Client: The target is an archaeal VapC9 PIN-like domain-containing protein: MKTIILDTNFLLVPGQVSLDIFEEIQRIMDEPYELAVLQGTLTELTTLSTTGKQIDQRAARLALQLIKHKALKIIPGSEAGYVDDLLVEKAQQNVVVATMDAALRRRILAKGSAIIGVRQKTHLYLRR

The starting minibinder is: QSPEEAAKLLVKAIKEAGKDANARLLAKVIMRDIIRSDEFAEKMAAAFGKLGKKMTKEELKKEKKKQLKKFKKIDAAEKKAKNQ

The two are predicted to dock like this:
Amino acid sequence: MKTIILDTNFLLVPGQVSLDIFEEIQRIMDEPYELAVLQGTLTELTTLSTTGKQIDQRAARLALQLIKHKALKIIPGSEAGYVDDLLVEKAQQNVVVATMDAALRRRILAKGSAIIGVRQKTHLYLRR
Amino acid sequence: QSPEEAAKLLVKAIKEAGKDANARLLAKVIMRDIIRSDEFAEKMAAAFGKLGKKMTKEELKKEKKKQLKKFKKIDAAEKKAKNQ
């Protein structure tokens, strides 16, 4: 059982490029998995849903609606400002981190966890 | 009333939300999950039973596939229209 933790910038992707990330995750994963978000990610999305550019606000509101519909597991213990550090701390063999951030991706891979990213704005990829 | 009519209404609701790309994506995700669910299959069996038709598990599976195929066709047609 893998736990896929979706970070803030990854959850904005459906609203930014109209990509159904959940169908793509189902396509690329070759073993059973559950989806999760950190509590701090929810806080970041909530803040973004009311601040900043309209495009980002709308993408954040869609992300919150998708999290609710999919009933994603919420992992406690993070404040918004420390989400990346907690993601790296959670990184281990049974965790996959979905992110758009290259620096975070390198830190996750160094811990032995896999990552999911977006390629060409059209599909997801899994990297170990 | 019928599962096919329910699917048509969901697709119509997606089209009527159609000016808002995010609302359309959310509706598509929800509809796909509904069609795939065991709850949808159970509701189809109950609806056909009220109409006097008892459906086997295999017949319900075929109907679920039919609704998913129909949804994929409408989704593809909407994507082509938006790209032009």

Consultant: Every structure and binding outcome here comes from prediction, and none from measurement.

Client: For the first trial, would you keep the binder variant p.Ala6Glu/p.Leu9Met or drop it?

Consultant: Keep it; predicted binding improves greatly, making it the reference. Neither original residue, both in the binder's first helix, touches the target consistently. Glu6 now lies against target His69 and hydrogen-bonds to it, while the long, flexible Met9 reaches target Gln65. Binder Arg32 also gains a salt bridge to target Glu23. Recruiting this helix probably helps, though the mutations share the credit.

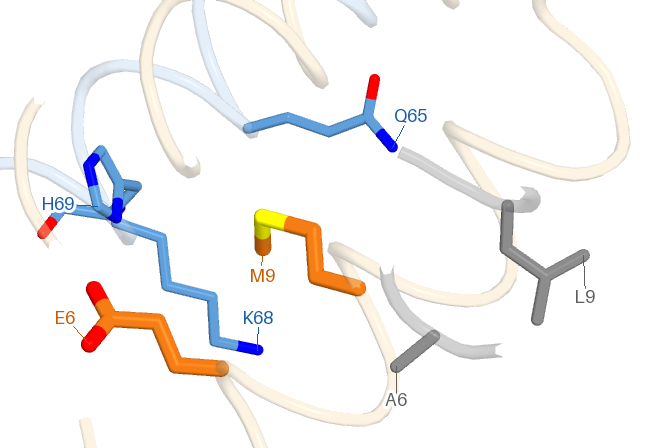
p.Ala6Glu/p.Leu9Met near target Gln65, Lys68 and His69, with old side chains gray, new ones orange and target residues blue. Throughout, dashed lines are the polar contacts of just the one model drawn; the text goes by what most predictions agree on, which may be fewer bonds.

Client: Explain what p.Glu6Lys/p.Val29Pro does to binding.

Consultant: It severely impairs predicted binding, leaving no reliable bound arrangement. Lysine reverses the charge of the residue that bonds to target His69. Val29, in the binder's second helix, rests against target Leu66, and proline there removes a backbone hydrogen-bond donor and may kink the helix. Either could be responsible.

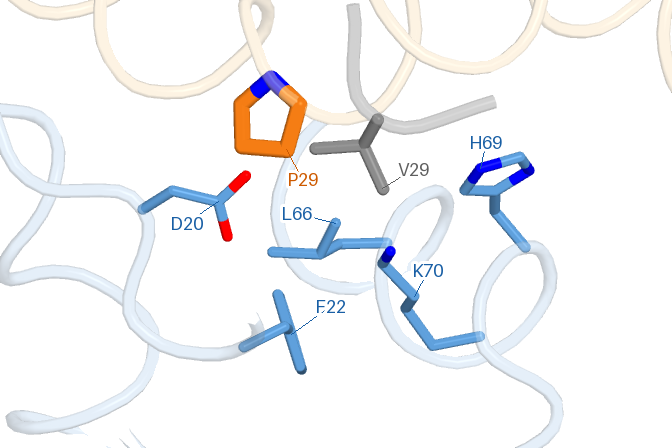
p.Val29Pro near target Leu66, His69 and Lys70.

Client: Tell me whether p.Asn22Asp/p.Lys82Glu binds better or worse than the reference.

Consultant: Far worse, with no convincing complex predicted. Binder Asn22 sits against target Leu62, and burying a charged aspartate beside that hydrophobic residue could be costly. Lys82, in the fourth helix, only grazes target Ser18 and Leu19, but its charge reversal may matter too.

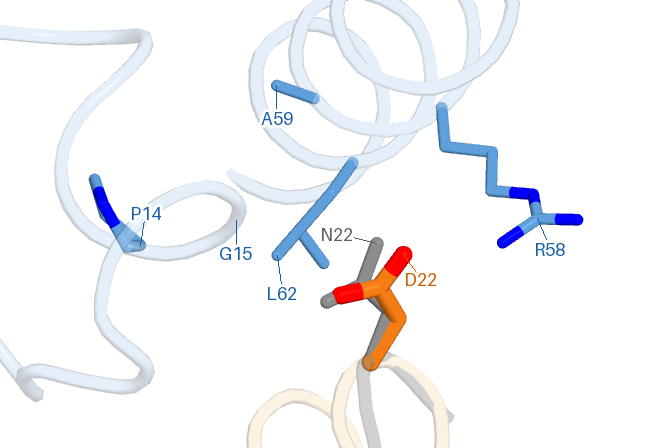
p.Asn22Asp near target Pro14, Gly15, Arg58 and Leu62.

Client: Which direction does binding move with p.Gln1Lys/p.Ile30His?

Consultant: Sharply downward in the prediction, and the binder's placement becomes uncertain. Gln1, at the binder's tip, touches target Lys68, so lysine would bring like charges together. Ile30 gives target His69 a nonpolar surface to lean on, which a polar histidine may reproduce poorly.

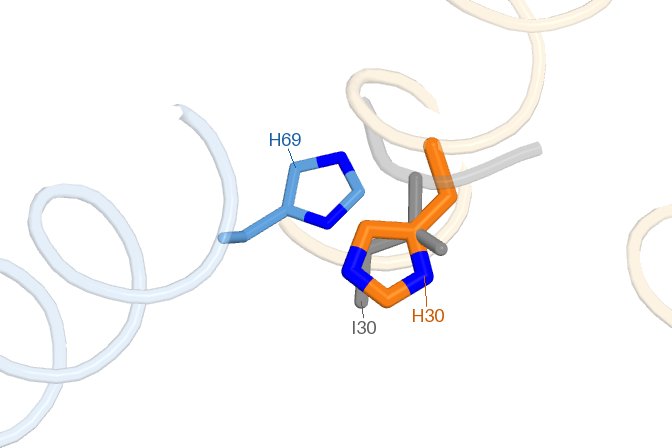
p.Ile30His beside target His69.

Client: Would p.Met9Leu/p.Arg32Lys hurt the binder's grip?

Consultant: Yes, it is expected to weaken binding. Leu9 gives up methionine's contact with target Gln65 and only brushes His69. Binder Arg32 forms salt bridges to target Asp20 and Glu23, whereas Lys32 retains just the one to Asp20, perhaps because it lacks arginine's broad charged head. The binder's own Asp20 also loses its salt bridge to target Arg58.

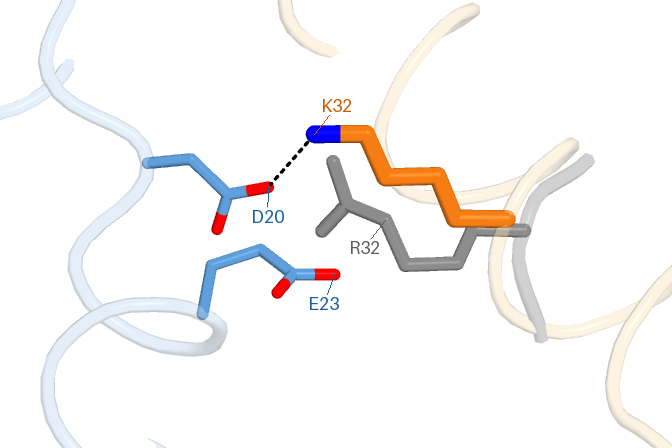
p.Arg32Lys beside target Asp20 and Glu23.

Client: Does p.Lys28Met/p.Lys82Tyr leave binding intact?

Consultant: No, computed binding falls steeply. The lysines only skim the target, Lys28 at Asp20 and Lys82 at Ser18 and Leu19, and neither replacement makes a lasting contact. Elsewhere, binder Glu6 loses its hydrogen bond to target His69. The effect may be indirect, since the local contacts hardly explain its size.

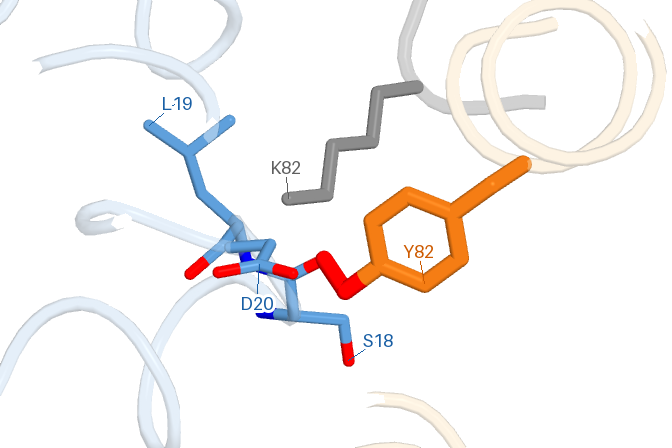
p.Lys82Tyr near target Ser18, Leu19 and Asp20.

Client: Would you keep p.Glu6Ile/p.Asn22His or drop it?

Consultant: Drop it; predicted binding suffers badly. Isoleucine's side chain cannot hydrogen-bond, and position 6 lets go of target His69. His22 still touches target Leu62, reaches Arg58 and bonds to the backbone of Gly15, but binder Leu26 parts from Leu62. Extra contacts around one residue do not guarantee a better interface.

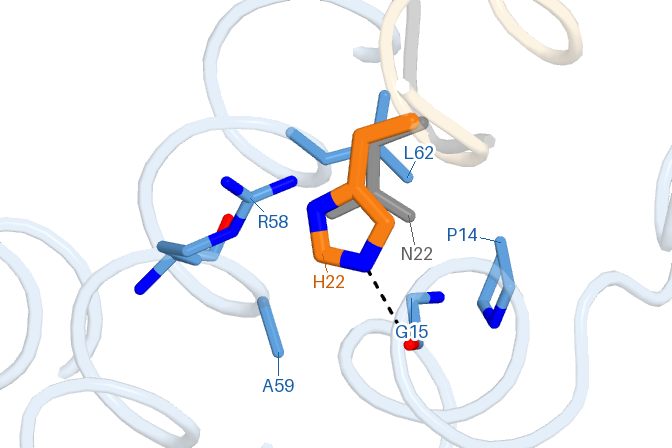
p.Asn22His near target Gly15, Arg58 and Leu62.

Client: Explain what p.Lys28Glu/p.Phe48Tyr does to binding.

Consultant: It enhances predicted binding, and both mutations enter the reference. Glu28 loses lysine's faint contact with target Asp20, and position 48, in the third helix, engages the target with neither ring. The gains lie elsewhere: binder Leu25 meets target Leu19, binder Arg36 hydrogen-bonds to target Gln26, and binder Lys82 pairs with target Glu24. A subtle adjustment of the binder's helices could account for this.

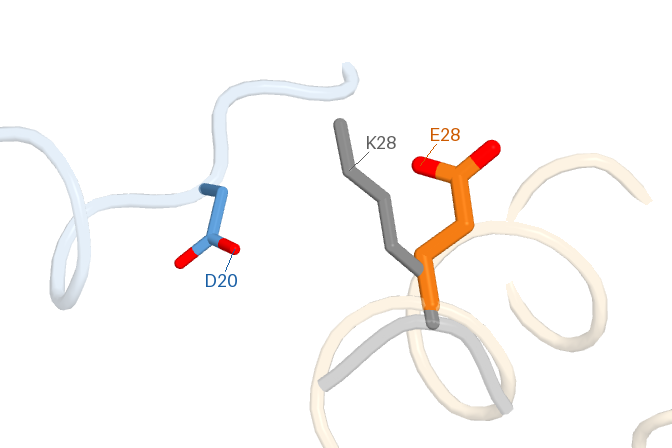
p.Lys28Glu near target Asp20.

Client: Is p.Ala17Gly/p.Lys72Glu better or worse than that reference?

Consultant: Much worse, according to the prediction. Neither position holds the target before or after, yet binder Gln1, Met9 and Leu25 lose touch with target Lys68, Gln65 and Leu19, respectively. Glycine may loosen the first helix, although the charge reversal in the fourth could also contribute.

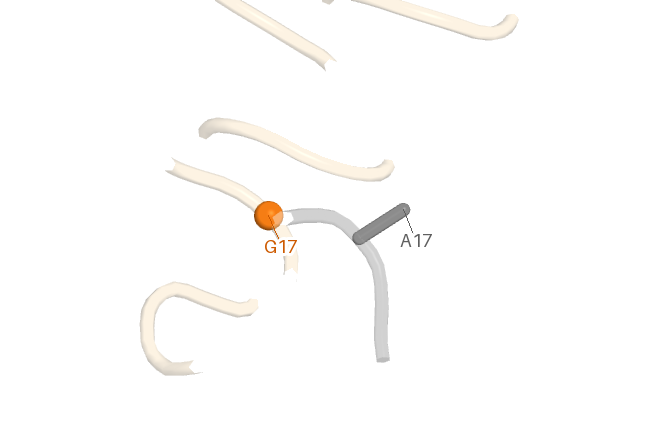
p.Ala17Gly, with no target residue close enough to draw.

Client: Which way does binding move with p.Arg32Lys/p.Asp33Met?

Consultant: Far downward; the prediction finds no dependable binding position. Binder Asp33 hydrogen-bonds to target His69 and forms a salt bridge with Lys70, and methionine is unsuited to either job. Lysine also alters the binder's link to target Asp20 and Glu23, so neighboring polar anchors are disturbed together.

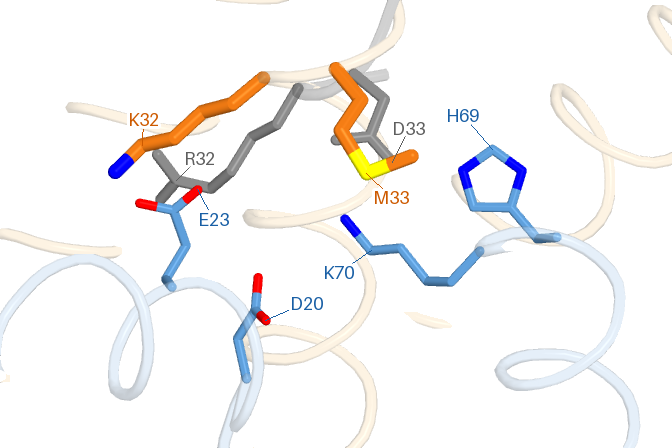
p.Arg32Lys/p.Asp33Met overlaid on the reference pose, near target Asp20, Glu23, His69 and Lys70.

Client: Would p.Asn22Phe/p.Ile30Ser hurt the grip?

Consultant: Yes, modelled binding weakens drastically, and no trustworthy complex emerges. Phenylalanine may be too bulky for the space Asn22 occupies beside target Leu62. Small, polar serine removes most of the surface that Ile30 offers target His69.

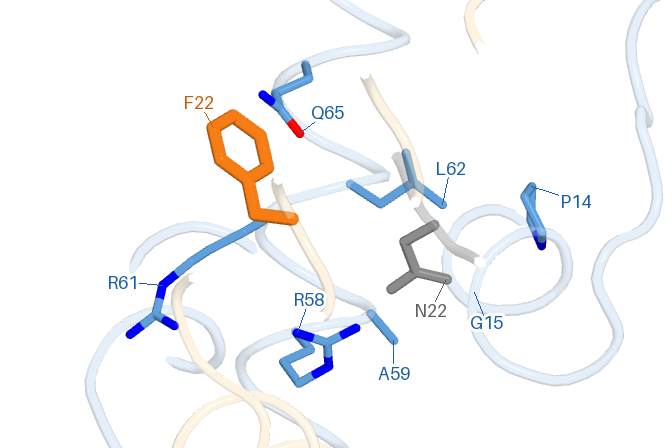
p.Asn22Phe overlaid on the reference pose, near target Gly15, Arg58 and Leu62.

Client: Does binding survive p.Gln1Lys/p.Asp33Met?

Consultant: No, it is predicted to be heavily impaired, with no settled placement. Lys1 again puts positive charge near target Lys68, and Met33 removes the carboxylate serving target His69 and Lys70. Each has now appeared in another losing pair, which casts suspicion on both without isolating either.

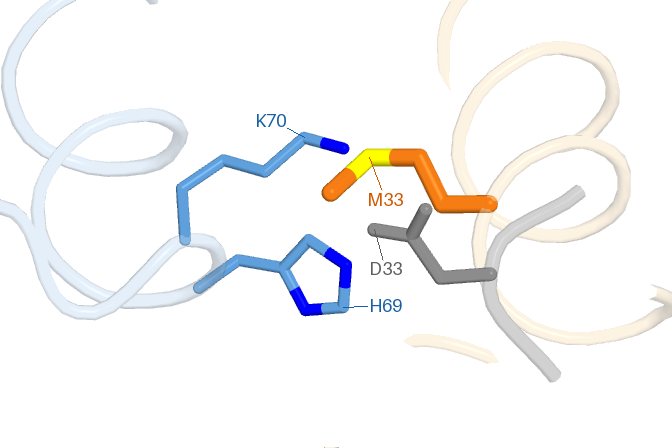
p.Asp33Met overlaid on the reference pose, beside target His69 and Lys70.

Client: Would you keep p.Lys64Val/p.Lys80Ala or drop it?

Consultant: Keep it; predicted binding improves greatly, and this becomes the reference. Both positions are in the fourth helix, with no persistent target contact before or after. Binder Phe40 now meets target His69, while binder Leu25, Leu26 and Lys82 release target Leu19, Leu62 and Glu24, respectively. These contacts do not explain so large a gain. Trimming positive charge from a lysine-rich helix might steady the fold.

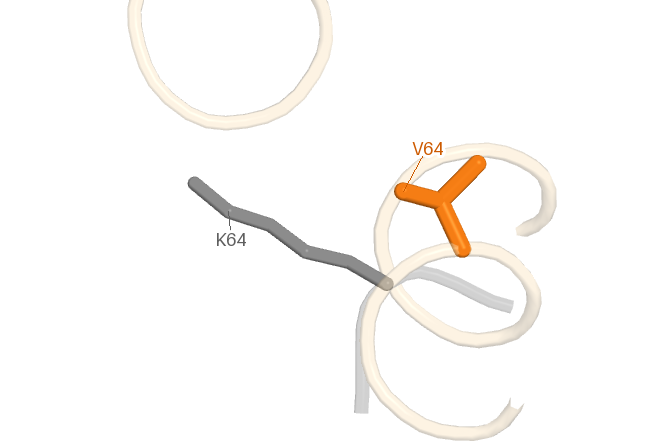
p.Lys64Val, with no target residue within drawing range.

Client: Explain what p.Asp33Phe/p.Arg36Glu does to binding.

Consultant: It greatly impairs computed binding, and the docking becomes unreliable. Phe33 cannot replace aspartate's hydrogen bond to target His69 or salt bridge to Lys70. Binder Arg36 pairs with target Glu23 and bonds to Gln26, so glutamate there probably turns attraction into repulsion.

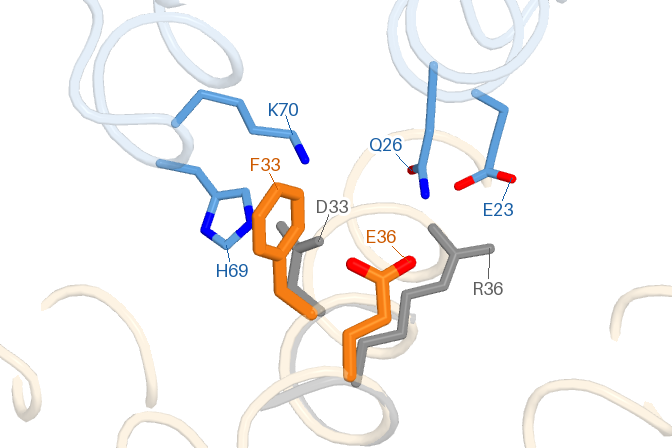
p.Asp33Phe/p.Arg36Glu overlaid on the reference pose, near target Glu23, Gln26, His69 and Lys70.

Client: Tell me whether p.Glu6Asp/p.Leu25His leaves binding better or worse.

Consultant: Far worse in the prediction, and the binder shifts. Asp6 trades target His69 for a salt bridge with Lys68. Leu25 nestles against target Pro14, Ser18 and Asp20; His25 keeps Ser18 but turns to the backbone of Gly15. Binder Met9 and Asn22 also leave target Gln65 and Leu62. Leucine's nonpolar shape may help hold the binder in register.

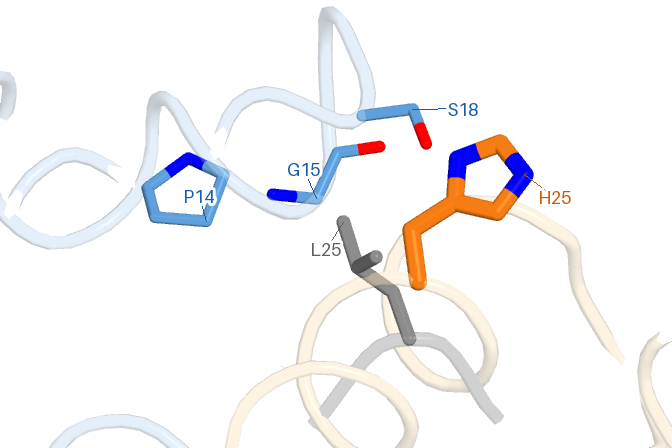
p.Leu25His near target Pro14, Gly15 and Ser18.

Client: Which direction does binding move with p.Asp20Phe/p.Leu25Asp?

Consultant: Steeply downward, as modelled, again with a displaced binder. In the binder's loop, Phe20 lies against target Gln54, Ile55 and Arg58 but forfeits aspartate's salt bridge to Arg58. Asp25 bonds to the backbone of target Ser18 and abandons Pro14 and Asp20, while binder Glu6 leaves target His69. As with histidine, a polar residue at 25 seems a poor substitute for leucine.

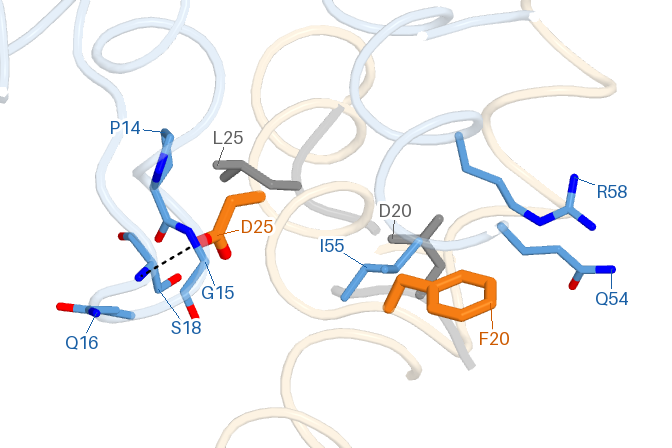
p.Asp20Phe/p.Leu25Asp near target Pro14, Ser18, Gln54, Ile55 and Arg58.

Client: Would p.Glu6Asp/p.Phe40Asn hurt the grip?

Consultant: No, predicted binding holds about steady, and the reference stays. Here Asp6 preserves the contact and hydrogen bond with target His69. Asn40 loses phenylalanine's contact with that histidine, while binder Gln1 gains one and forms a backbone hydrogen bond with target Lys68. Phe40 therefore looks dispensable in this setting, and the earlier loss with Asp6 more likely came from His25.

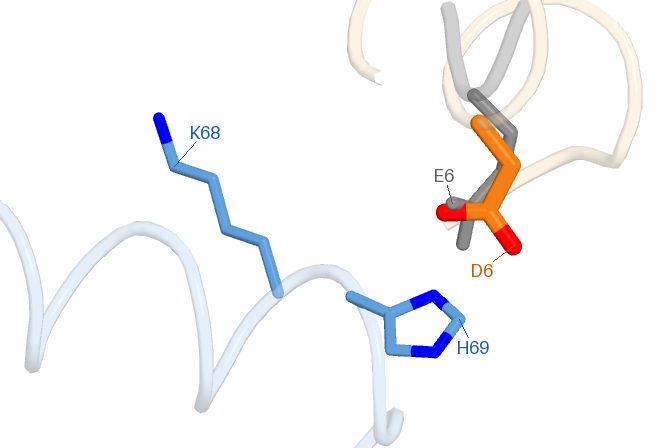
p.Glu6Asp beside target Lys68 and His69.

Client: Which design is best overall?

Consultant: The one carrying p.Ala6Glu/p.Leu9Met/p.Lys28Glu/p.Phe48Tyr/p.Lys64Val/p.Lys80Ala, predicted to bind far better than the start, with a confidently modelled interface: QSPEEEAKMLVKAIKEAGKDANARLLAEVIMRDIIRSDEFAEKMAAAYGKLGKKMTKEELKKEVKKQLKKFKKIDAAEKAAKNQ

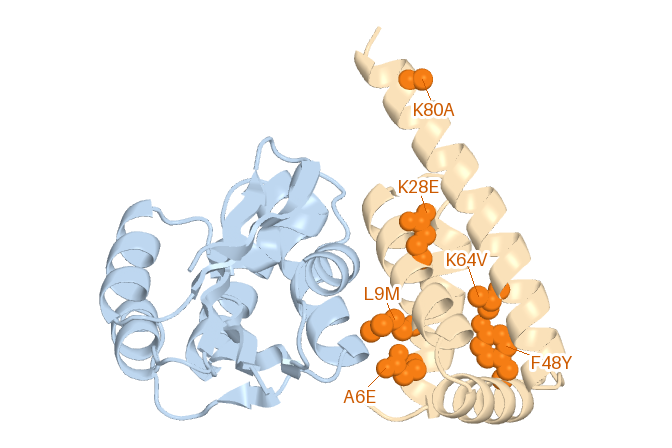
The final complex, with the target pale blue, the binder pale orange and side chains that differ from the start as orange spheres.

Client: What does this target want from a binder?

Consultant: The predictions favor a helix with a nonpolar center and charged partners around it. The center is binder Leu25 against target Pro14 and Ser18, Leu26 and Val29 against target Leu66, and Ile30 against target His69. Beside it, a small, neutral Asn22 seems to suit target Leu62.

For charge, they favor binder Arg32 and Arg36 facing target Asp20 and Glu23, binder Asp33 facing target His69 and Lys70, and binder Asp20 facing target Arg58. The first helix adds an acidic residue at 6 for target His69 and Met9 for target Gln65, with neutral Gln1 next to target Lys68.

They disfavor polar replacements at 25 or 30, bulk or charge at 22, lysine at 1, 6 or 32, losing the charges at 33 and 36, and proline or glycine in the contacting helices. Positions away from the interface also deserve attention, since they accompany large predicted changes in both directions. All these mutations come in pairs, so each individual preference remains an inference.